# Designing a minibinder against an SRPBCC family protein

The target is an SRPBCC family protein from Paracoccaceae.

Target sequence: MRIETTRDFQRPRARVLAAFRDPGRFSEVMQKFGIASRLAHTQPVPRWDCAVTWRNEPRQFTARLEEVTENEAMHLDVASTLASAGIALDFYDLPDGGCRVIARADVTAHTMMAKLALQSLRLVRGKAEGQLNRMIHAFGRPKV

Starting binder sequence: MKKFNFFFFFVNYLAEIGELYKEAAKEEGKEEEFLKNPEKLLKNKEVIKKILKFFSKDDKELLD

Computed backbone of the complex, before any changes:
């Protein structure tokens, strides 16, 4: 399943990239959404072990963030036993001095149950795209 | 915290909907058939109703 969103920032691309590169930003975003995270290692790229409890059941996933093209593109990989998501992030300069981030997520199911659940996401595709947009905003916004 | 986020969708949503499919298969006495040929449950109107009701509880505006 593929979802896509675009988020424009009123900040230069260099500043938006710096925000995404900050490992503390990932931890801040996870904490905001009630997700426990731990930076597992930084080599060859930063990786986090994450956990959330839902209906008294623990759910675990891993995340890794790689800058695949210097100053232009990043890739966020999210993996669980149920599914994996690859999120391609492309950063563009805007004529007004801002930055445009285009995010494309590709979700792959690892179980038959997850495959069926993904087919039902077509009914709420706009919600999933909206949530991806909010995540991009949370990663790229200025520090307070 | 009640707001959905991207990670919530791909960690909790898939698990939650998978349980709804499993529960619906048990109610129809088709648990083993569901595991072998789950496409039949996607054609089941009562399964679809339960999935849509789940989303209607949390996000009516998205279904409009």
């Amino acid at each position: 399943m593929r979802i896509e969103t675009t988020r424009d920032f009123q900040r230069p691309r260099a500043r938006v990239l710096a925000a995404f590169r900050d490992p503390g930003r990932f931890s801040e975003v996870m904490q905001k959404f009630g997700i426990a995270s731990r930076l597992a290692h930084t080599q060859p790229v930063p990786r986090w072990d994450c956990a959330v409890t839902w209906r008294n059941e623990p759910r675990q996933f891993t995340a890794r963030l790689e800058e695949v093209t210097e100053n232009e593109a990043m890739h966020l990989d999210v993996a669980s036993t149920l599914a994996s998501a690859g999120i391609a992030l492309d950063f563009y300069d805007l004529p007004d001095g801002g930055c445009r981030v285009i995010a494309r997520a590709d979700v792959t199911a690892h179980t038959m149950m997850a495959k069926l659940a993904l087919q039902s996401l077509r009914l709420v595709r706009g919600k999933a795209e909206g949530q991806l947009n909010r995540m991009i905003h949370a990663f790229g916004r200025p520090k307070v | 915290m009640k707001k959905f986020n991207f990670f919530f969708f791909f960690v909790n949503y898939l698990a939650e909907i998978g349980e709804l499919y499993k529960e619906a298969a048990k109610e129809e006495g088709k648990e083993e058939e569901f595991l072998k040929n789950p496409e039949k449950l996607l054609k089941n109107k009562e399964v679809i109703k339960k999935i849509l009701k789940f989303f209607s509880k949390d996000d009516k505006e998205l279904l409009d």

All structures and outcomes here are computed predictions, with no experimental confirmation.

## 1. Phe4Asp/Phe7Asn/Phe9Val

Binder Phe4 contacts target Gln131, Phe7 lies among target Met30, Phe61, Leu76, Val78 and Met135, and Phe9 meets target Leu121 and Ala128. Does Phe4Asp/Phe7Asn/Phe9Val make a weaker predicted binder?

Prediction: Not weaker, just about equivalent. The binder shifts: Asp4 has no steady partner, Asn7 grazes target Phe33, and Val9 reaches target Ile35 and Phe61. This rearrangement may offset the lost rings. The starting design remains the parent sequence, the best so far, on which the next mutant is built.

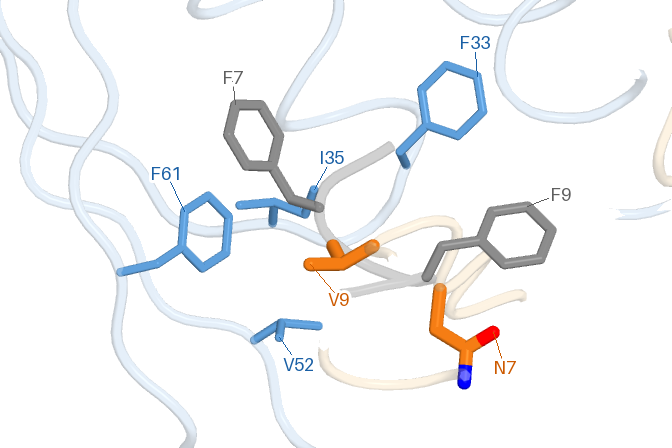
Phe7Asn/Phe9Val near target Phe33, Ile35 and Phe61, with the old binder laid onto the new pose, old side chains gray, new ones orange and target residues blue. These views use one predicted model apiece and draw its polar contacts as dashes; the description keeps to bonds found in a majority of the models.

## 2. Glu16Asp/Gly18Ile

In helix 1, binder Glu16 hydrogen-bonds to target Trp54 and forms a salt bridge with target Arg55, while Gly18 skims target Met113 and Ala117. Would Glu16Asp/Gly18Ile be an upgrade for predicted binding?

Prediction: No, more of a wash. The mutant cannot be placed reliably, so contacts offer no explanation. The parent sequence stays.

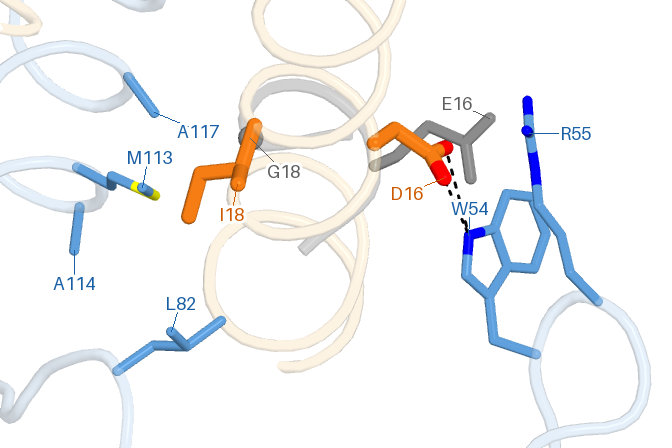
Glu16Asp/Gly18Ile with target Trp54, Arg55, Met113 and Ala117.

## 3. Phe6Asn/Leu14Lys

Binder Phe6 nestles among target Ile3, Ile87, Ala105, Leu132 and Met135, and Leu14 rests against target Ala117 and Leu118. Is Phe6Asn/Leu14Lys a stronger predicted binder than the parent sequence?

Prediction: No, weaker. Its placement is uncertain, but burying an amide and a charge against nonpolar surfaces is probably costly. Neither replacement is kept.

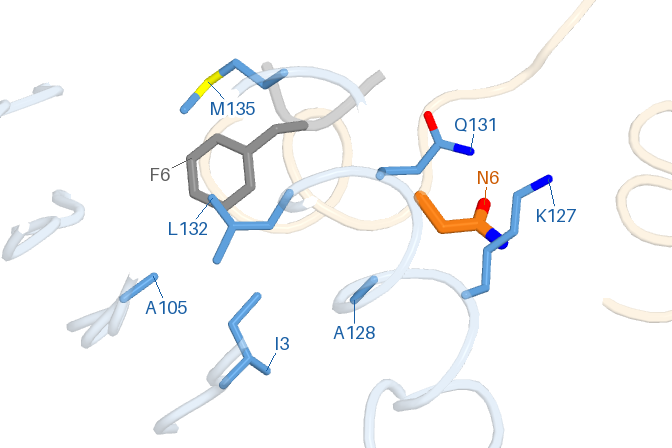
Phe6Asn laid onto the earlier design's pose, near target Ile3, Ala105, Leu132 and Met135.

## 4. Phe8Tyr/Val11Gln/Asp59Gly

Binder Phe8 touches target Trp54, Val11 meets target Arg59 and Phe61, and Asp59 in helix 4 forms a salt bridge with target Lys127. Is Phe8Tyr/Val11Gln/Asp59Gly expected to strengthen binding?

Prediction: No, probably neutral. No dependable structure emerges, though the result suggests the salt bridge is dispensable. The parent sequence stands.

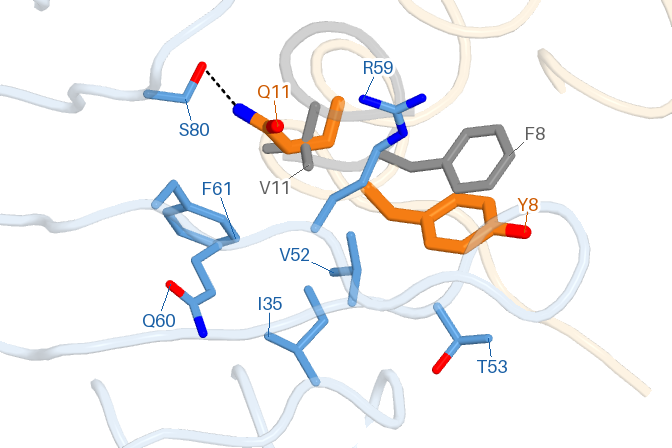
Phe8Tyr/Val11Gln with target Val52, Arg59 and Phe61.

## 5. Phe4Tyr/Asn5Phe/Phe10Ile

In the binder's opening loop, Phe4 contacts target Gln131, while Asn5 touches target Phe33 and makes a backbone hydrogen bond to that same glutamine. Binder Phe10 meets target Ile3, Val107 and Leu121. Does Phe4Tyr/Asn5Phe/Phe10Ile impair predicted binding?

Prediction: No, it improves modelled binding. Binder Phe5 settles among target Met30, Phe33, Ile35, Phe61 and Met135. Binder Tyr4 meets target Trp54 and makes a backbone hydrogen bond to target Gln131, while Ile10 retains target Leu121. Filling a hydrophobic pocket with Phe5 plausibly helps, though no replacement is tested alone. This mutant becomes the parent sequence.

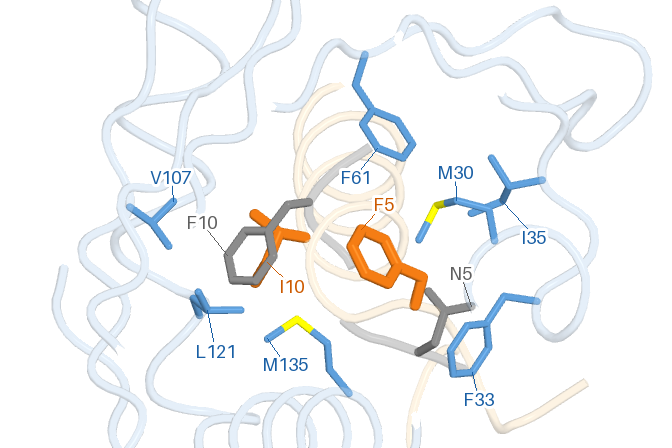
Asn5Phe/Phe10Ile with target Met30, Phe33, Phe61, Leu121 and Met135.

## 6. Phe9Trp/Ile51Arg

Binder Phe9 now lies against target Lys127, Ala128 and Gln131, and Ile51 in helix 4 brushes target Leu123. What happens to predicted binding with Phe9Trp/Ile51Arg?

Prediction: It is roughly unchanged. The larger Trp9 adds target Leu121, but binder Arg51 finds no steady partner and Phe55 loses target Val124. Gains and losses may cancel, and the parent sequence stays.

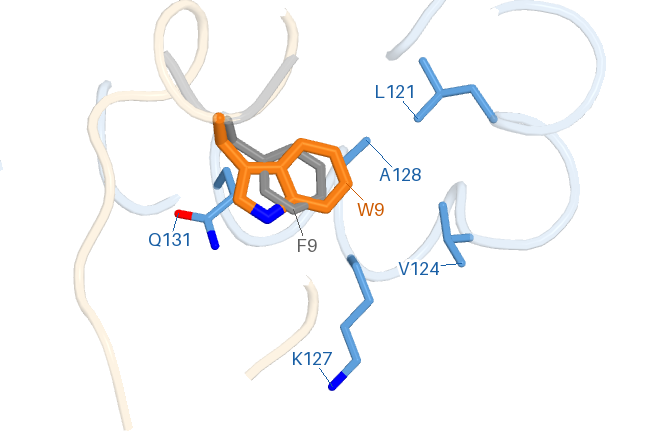
Phe9Trp with target Leu121, Lys127, Ala128 and Gln131.

## 7. Lys2Pro/Phe9Trp/Tyr13Ala

Binder Lys2 grazes target Gln131 and Arg134, and Phe9 meets target Lys127, Ala128 and Gln131. Binder Tyr13 rests on target Ser120, Leu121 and Val124, hydrogen-bonding to the serine and the nearby backbone. Might Lys2Pro/Phe9Trp/Tyr13Ala make a weaker predicted binder?

Prediction: Not weaker; stronger, in fact. Binder Trp9 again adds target Leu121, which Ala13 only brushes. Binder Ile17 gains target Ser120 and Leu121, and Tyr21 hydrogen-bonds to that serine. Since the previous Trp9 mutant shows no gain, the large ring may benefit from a smaller neighbor one helical turn away. All three replacements carry forward.

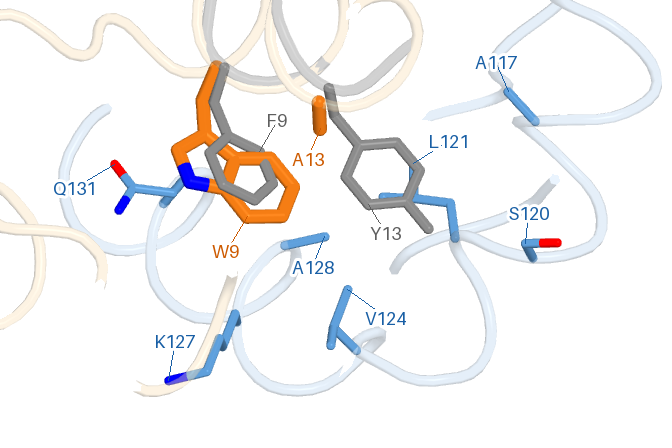
Phe9Trp/Tyr13Ala with target Ser120, Leu121, Val124 and Lys127.

## 8. Trp9Phe/Ile17Val

Binder Trp9 spans target Leu121, Lys127, Ala128 and Gln131, while Ile17 covers target Ala117, Ser120 and Leu121. Is Trp9Phe/Ile17Val predicted to bind more strongly than the parent sequence?

Prediction: No, more weakly. Both smaller side chains lose target Leu121, and Val17 also loses target Ser120. Reduced coverage of this target helix is a likely cause. Both replacements are dropped.

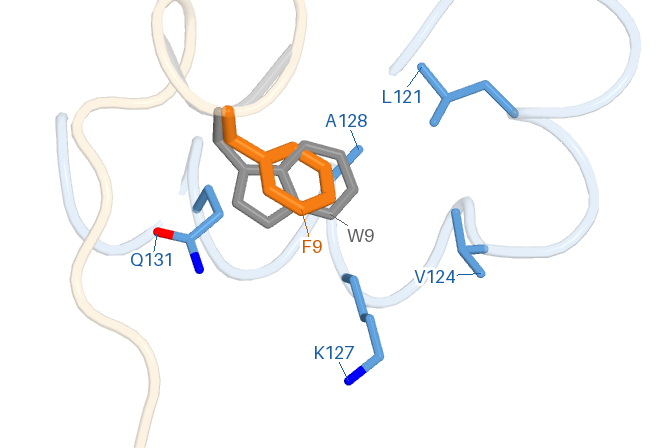
Trp9Phe with target Leu121, Lys127, Ala128 and Gln131.

## 9. Ile17His/Lys22Phe/Leu42Ser

Binder Ile17 contacts target Ala117, Ser120 and Leu121, Lys22 meets target Met113, and Leu42 in helix 3 touches target Leu116 and Gln119. Is Ile17His/Lys22Phe/Leu42Ser expected to strengthen binding?

Prediction: No, it probably weakens it greatly. The mutant has no reliable placement, but making positions 17 and 42 polar may disrupt hydrophobic packing. The parent sequence is retained.

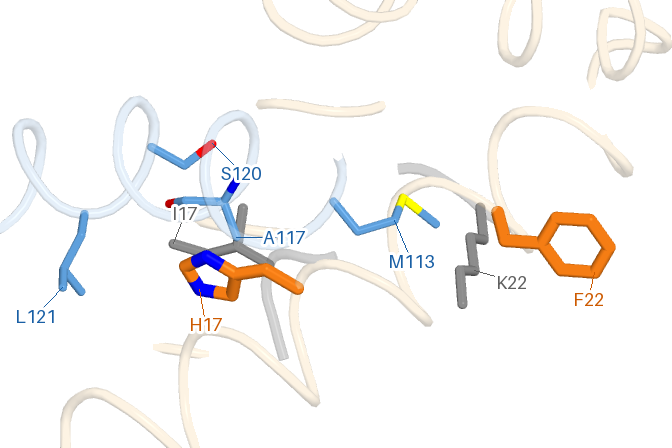
Ile17His/Lys22Phe with target Met113, Ala117, Ser120 and Leu121.

## 10. Met1Ser/Asn12Arg

Binder Met1 has no lasting target contact, and Asn12 leans on target Trp54. Does Met1Ser/Asn12Arg impair predicted binding?

Prediction: No, it improves it. Binder Arg12 stays against target Trp54, and Ser1 skims target Lys32 and Phe33. Binder Pro2 gains target Ile35 and Val52, and Tyr4 gains target Phe33. A positive charge beside an aromatic ring may help, as may the better-seated loop. Both replacements join the parent sequence.

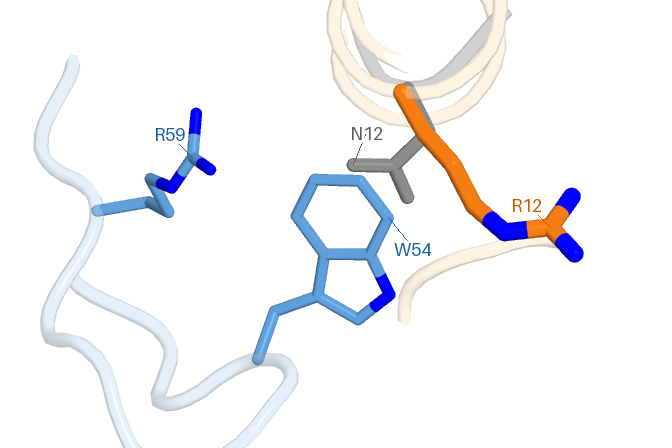
Asn12Arg with target Trp54 and Arg59.

## 11. Phe8Tyr/Val11Leu/Asp59His

Binder Phe8 contacts target Val52, Trp54 and Arg59, Val11 grazes target Ser80 and Leu82, and Asp59 pairs with target Lys127. What happens to predicted binding with Phe8Tyr/Val11Leu/Asp59His?

Prediction: Very little. Binder Leu11 sits against target Phe61, Ser80 and Leu82, but Tyr8 loses target Arg59 and His59 trades the salt bridge for a hydrogen bond. These effects may balance, and none of the replacements is kept.

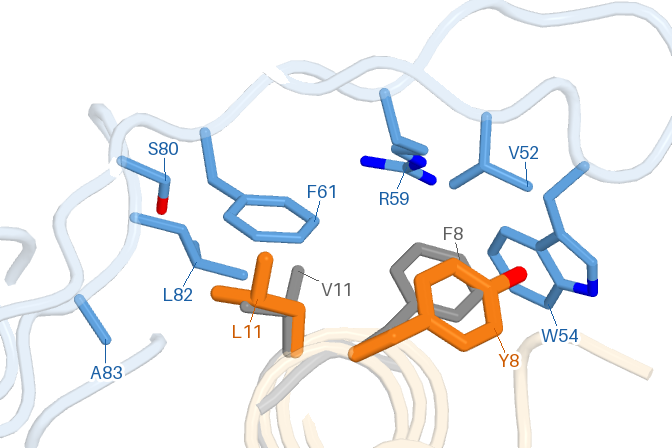
Phe8Tyr/Val11Leu with target Val52, Trp54, Phe61, Ser80 and Leu82.

## 12. Phe34Leu/Leu41Trp

Binder Phe34 in helix 2 touches target Met113 and Leu116, while Leu41 in helix 3 has no steady target partner. Does Phe34Leu/Leu41Trp make a weaker predicted binder?

Prediction: Not weaker; far stronger, in fact. Binder Leu34 keeps only target Met113, Trp41 makes no lasting target contact, and Ile17 loses target Ser120. The contacts do not explain the gain, though altered packing within the binder is one possibility. This mutant becomes the parent sequence.

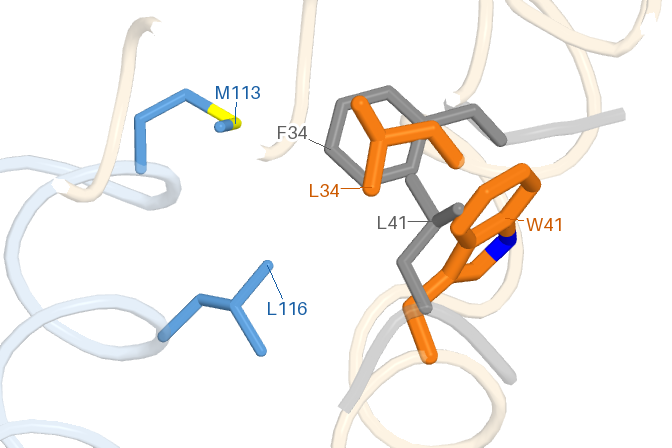
Phe34Leu/Leu41Trp with target Met113 and Leu116.

## 13. Leu34Arg/Ile51Leu

Binder Leu34 rests on target Met113, and Ile51 on target Leu123. Suppose we swap in Leu34Arg/Ile51Leu: would that be an upgrade for predicted binding?

Prediction: No, a large downgrade. Binder Arg34 loses steady contact, and Leu51 only brushes target Ser120 and Leu123. The binder's opening loop also loses contacts with target Phe33, Ile35 and Val52. Charge at a nonpolar site and altered branching could each contribute. The parent sequence stays.

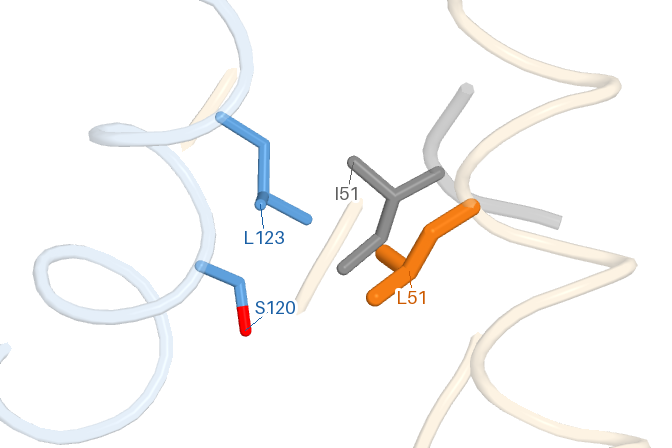
Ile51Leu with target Ser120 and Leu123.

## 14. Gly18Ala/Lys22Gln

Binder Gly18 skims target Met113 and Ala117, and Lys22 lies against the same methionine. Is Gly18Ala/Lys22Gln a stronger predicted binder than the parent sequence?

Prediction: No, about equivalent. Both new residues contact target Met113, and binder Glu19 gains a salt bridge with target Arg55. These additions seem to matter little, and the mutant is set aside.

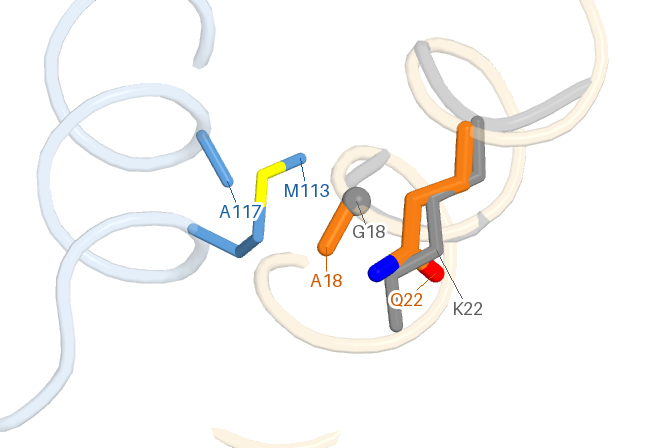
Gly18Ala/Lys22Gln with target Met113 and Ala117.

## 15. Ala13Asn/Lys22Gln/Leu35Lys

Binder Ala13 grazes target Leu121, Lys22 meets target Met113, and Leu35 in helix 2 brushes target Met112. Is Ala13Asn/Lys22Gln/Leu35Lys expected to strengthen binding?

Prediction: No, probably neutral. Each new residue lightly touches its predecessor's partner, while contacts elsewhere come and go. Such marginal positions probably tolerate polar groups. The parent sequence is unchanged.

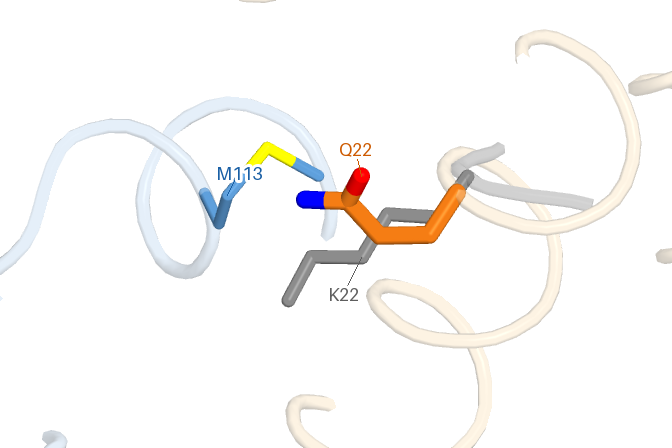
Lys22Gln with target Met113.

## 16. Glu16Asp/Gly18Ala/Leu35Lys

Binder Glu16 forms a salt bridge with target Arg55, Gly18 skims target Met113 and Ala117, and Leu35 grazes target Met112. Does Glu16Asp/Gly18Ala/Leu35Lys impair predicted binding?

Prediction: No, it is left intact. Binder Asp16 keeps the salt bridge, Ala18 meets target Met113, and Lys35 has no steady partner. The shorter acid apparently suffices, but nothing carries forward.

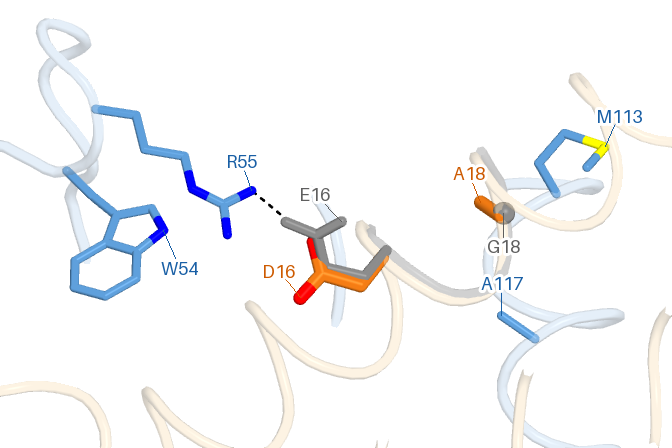
Glu16Asp/Gly18Ala with target Trp54, Arg55, Met113 and Ala117.

## 17. Ala13Asn/Lys22Gln

Binder Ala13 lightly contacts target Leu121, and Lys22 rests on target Met113. What happens to predicted binding with Ala13Asn/Lys22Gln?

Prediction: It is roughly unchanged. Both new residues graze those same partners. Binder Glu19 pairs with target Arg55, perhaps compensating as binder Ile48 and Ile51 lose target Leu123. The parent sequence stands.

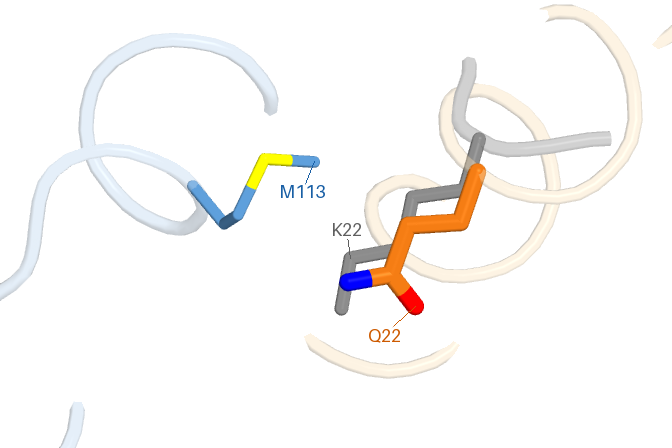
Lys22Gln beside target Met113.

## 18. Leu14Ile/Lys22Gln

Binder Leu14 lies against target Ala117 and Leu118, and Lys22 against target Met113. Might Leu14Ile/Lys22Gln make a weaker predicted binder?

Prediction: Not weaker, just about equivalent. Binder Ile14 contacts target Ala114 and Ala117, and Gln22 retains target Met113. One nonpolar contact seems to substitute for another, and the parent sequence stays.

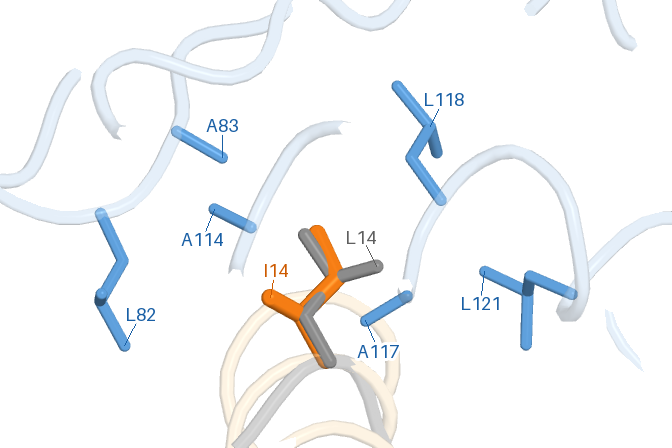
Leu14Ile with target Ala114, Ala117 and Leu118.

## What this target wants from a binder

The best design is mutant 12, which also carries the replacements of mutants 5, 7 and 10. It is predicted to bind far better than the start, with a confidently modelled interface.

Final binder sequence: SPKYFFFFWIVRALAEIGELYKEAAKEEGKEEELLKNPEKWLKNKEVIKKILKFFSKDDKELLD

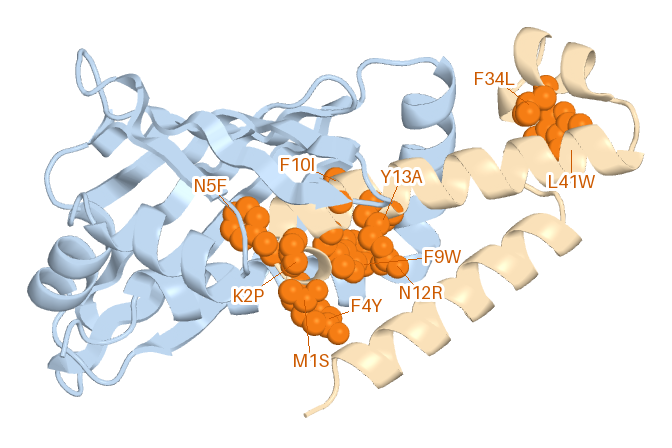
The whole final complex, with the target pale blue, the binder pale orange and side chains that differ from the start as orange spheres.

The predictions favor aromatic residues at binder positions 5 to 9. Phe5 and Phe6 fill hydrophobic pockets around target Met135, Phe7 and Phe8 lie against the target's strands, and Trp9, alongside a small residue at 13, reaches target Leu121. Nearby, binder Arg12 meets target Trp54, and either acid at 16 pairs with target Arg55.

Along the target's helical stretch from Met112 to Val124, the predictions favor aliphatic side chains at binder positions 14, 17, 34, 42 and 51, with Tyr21 supplying a hydrogen bond. Binder Leu34 and Trp41 are favored as a pair, for reasons the contacts leave open, while positions 11, 18, 22, 35 and 59 tolerate some variety.

The combinations to avoid, by these predictions, put polar or charged groups at binder positions 6, 14, 17, 34 or 42, or shrink Trp9 and Ile17 together. Every mutant combines replacements, so the role of any single position remains an inference.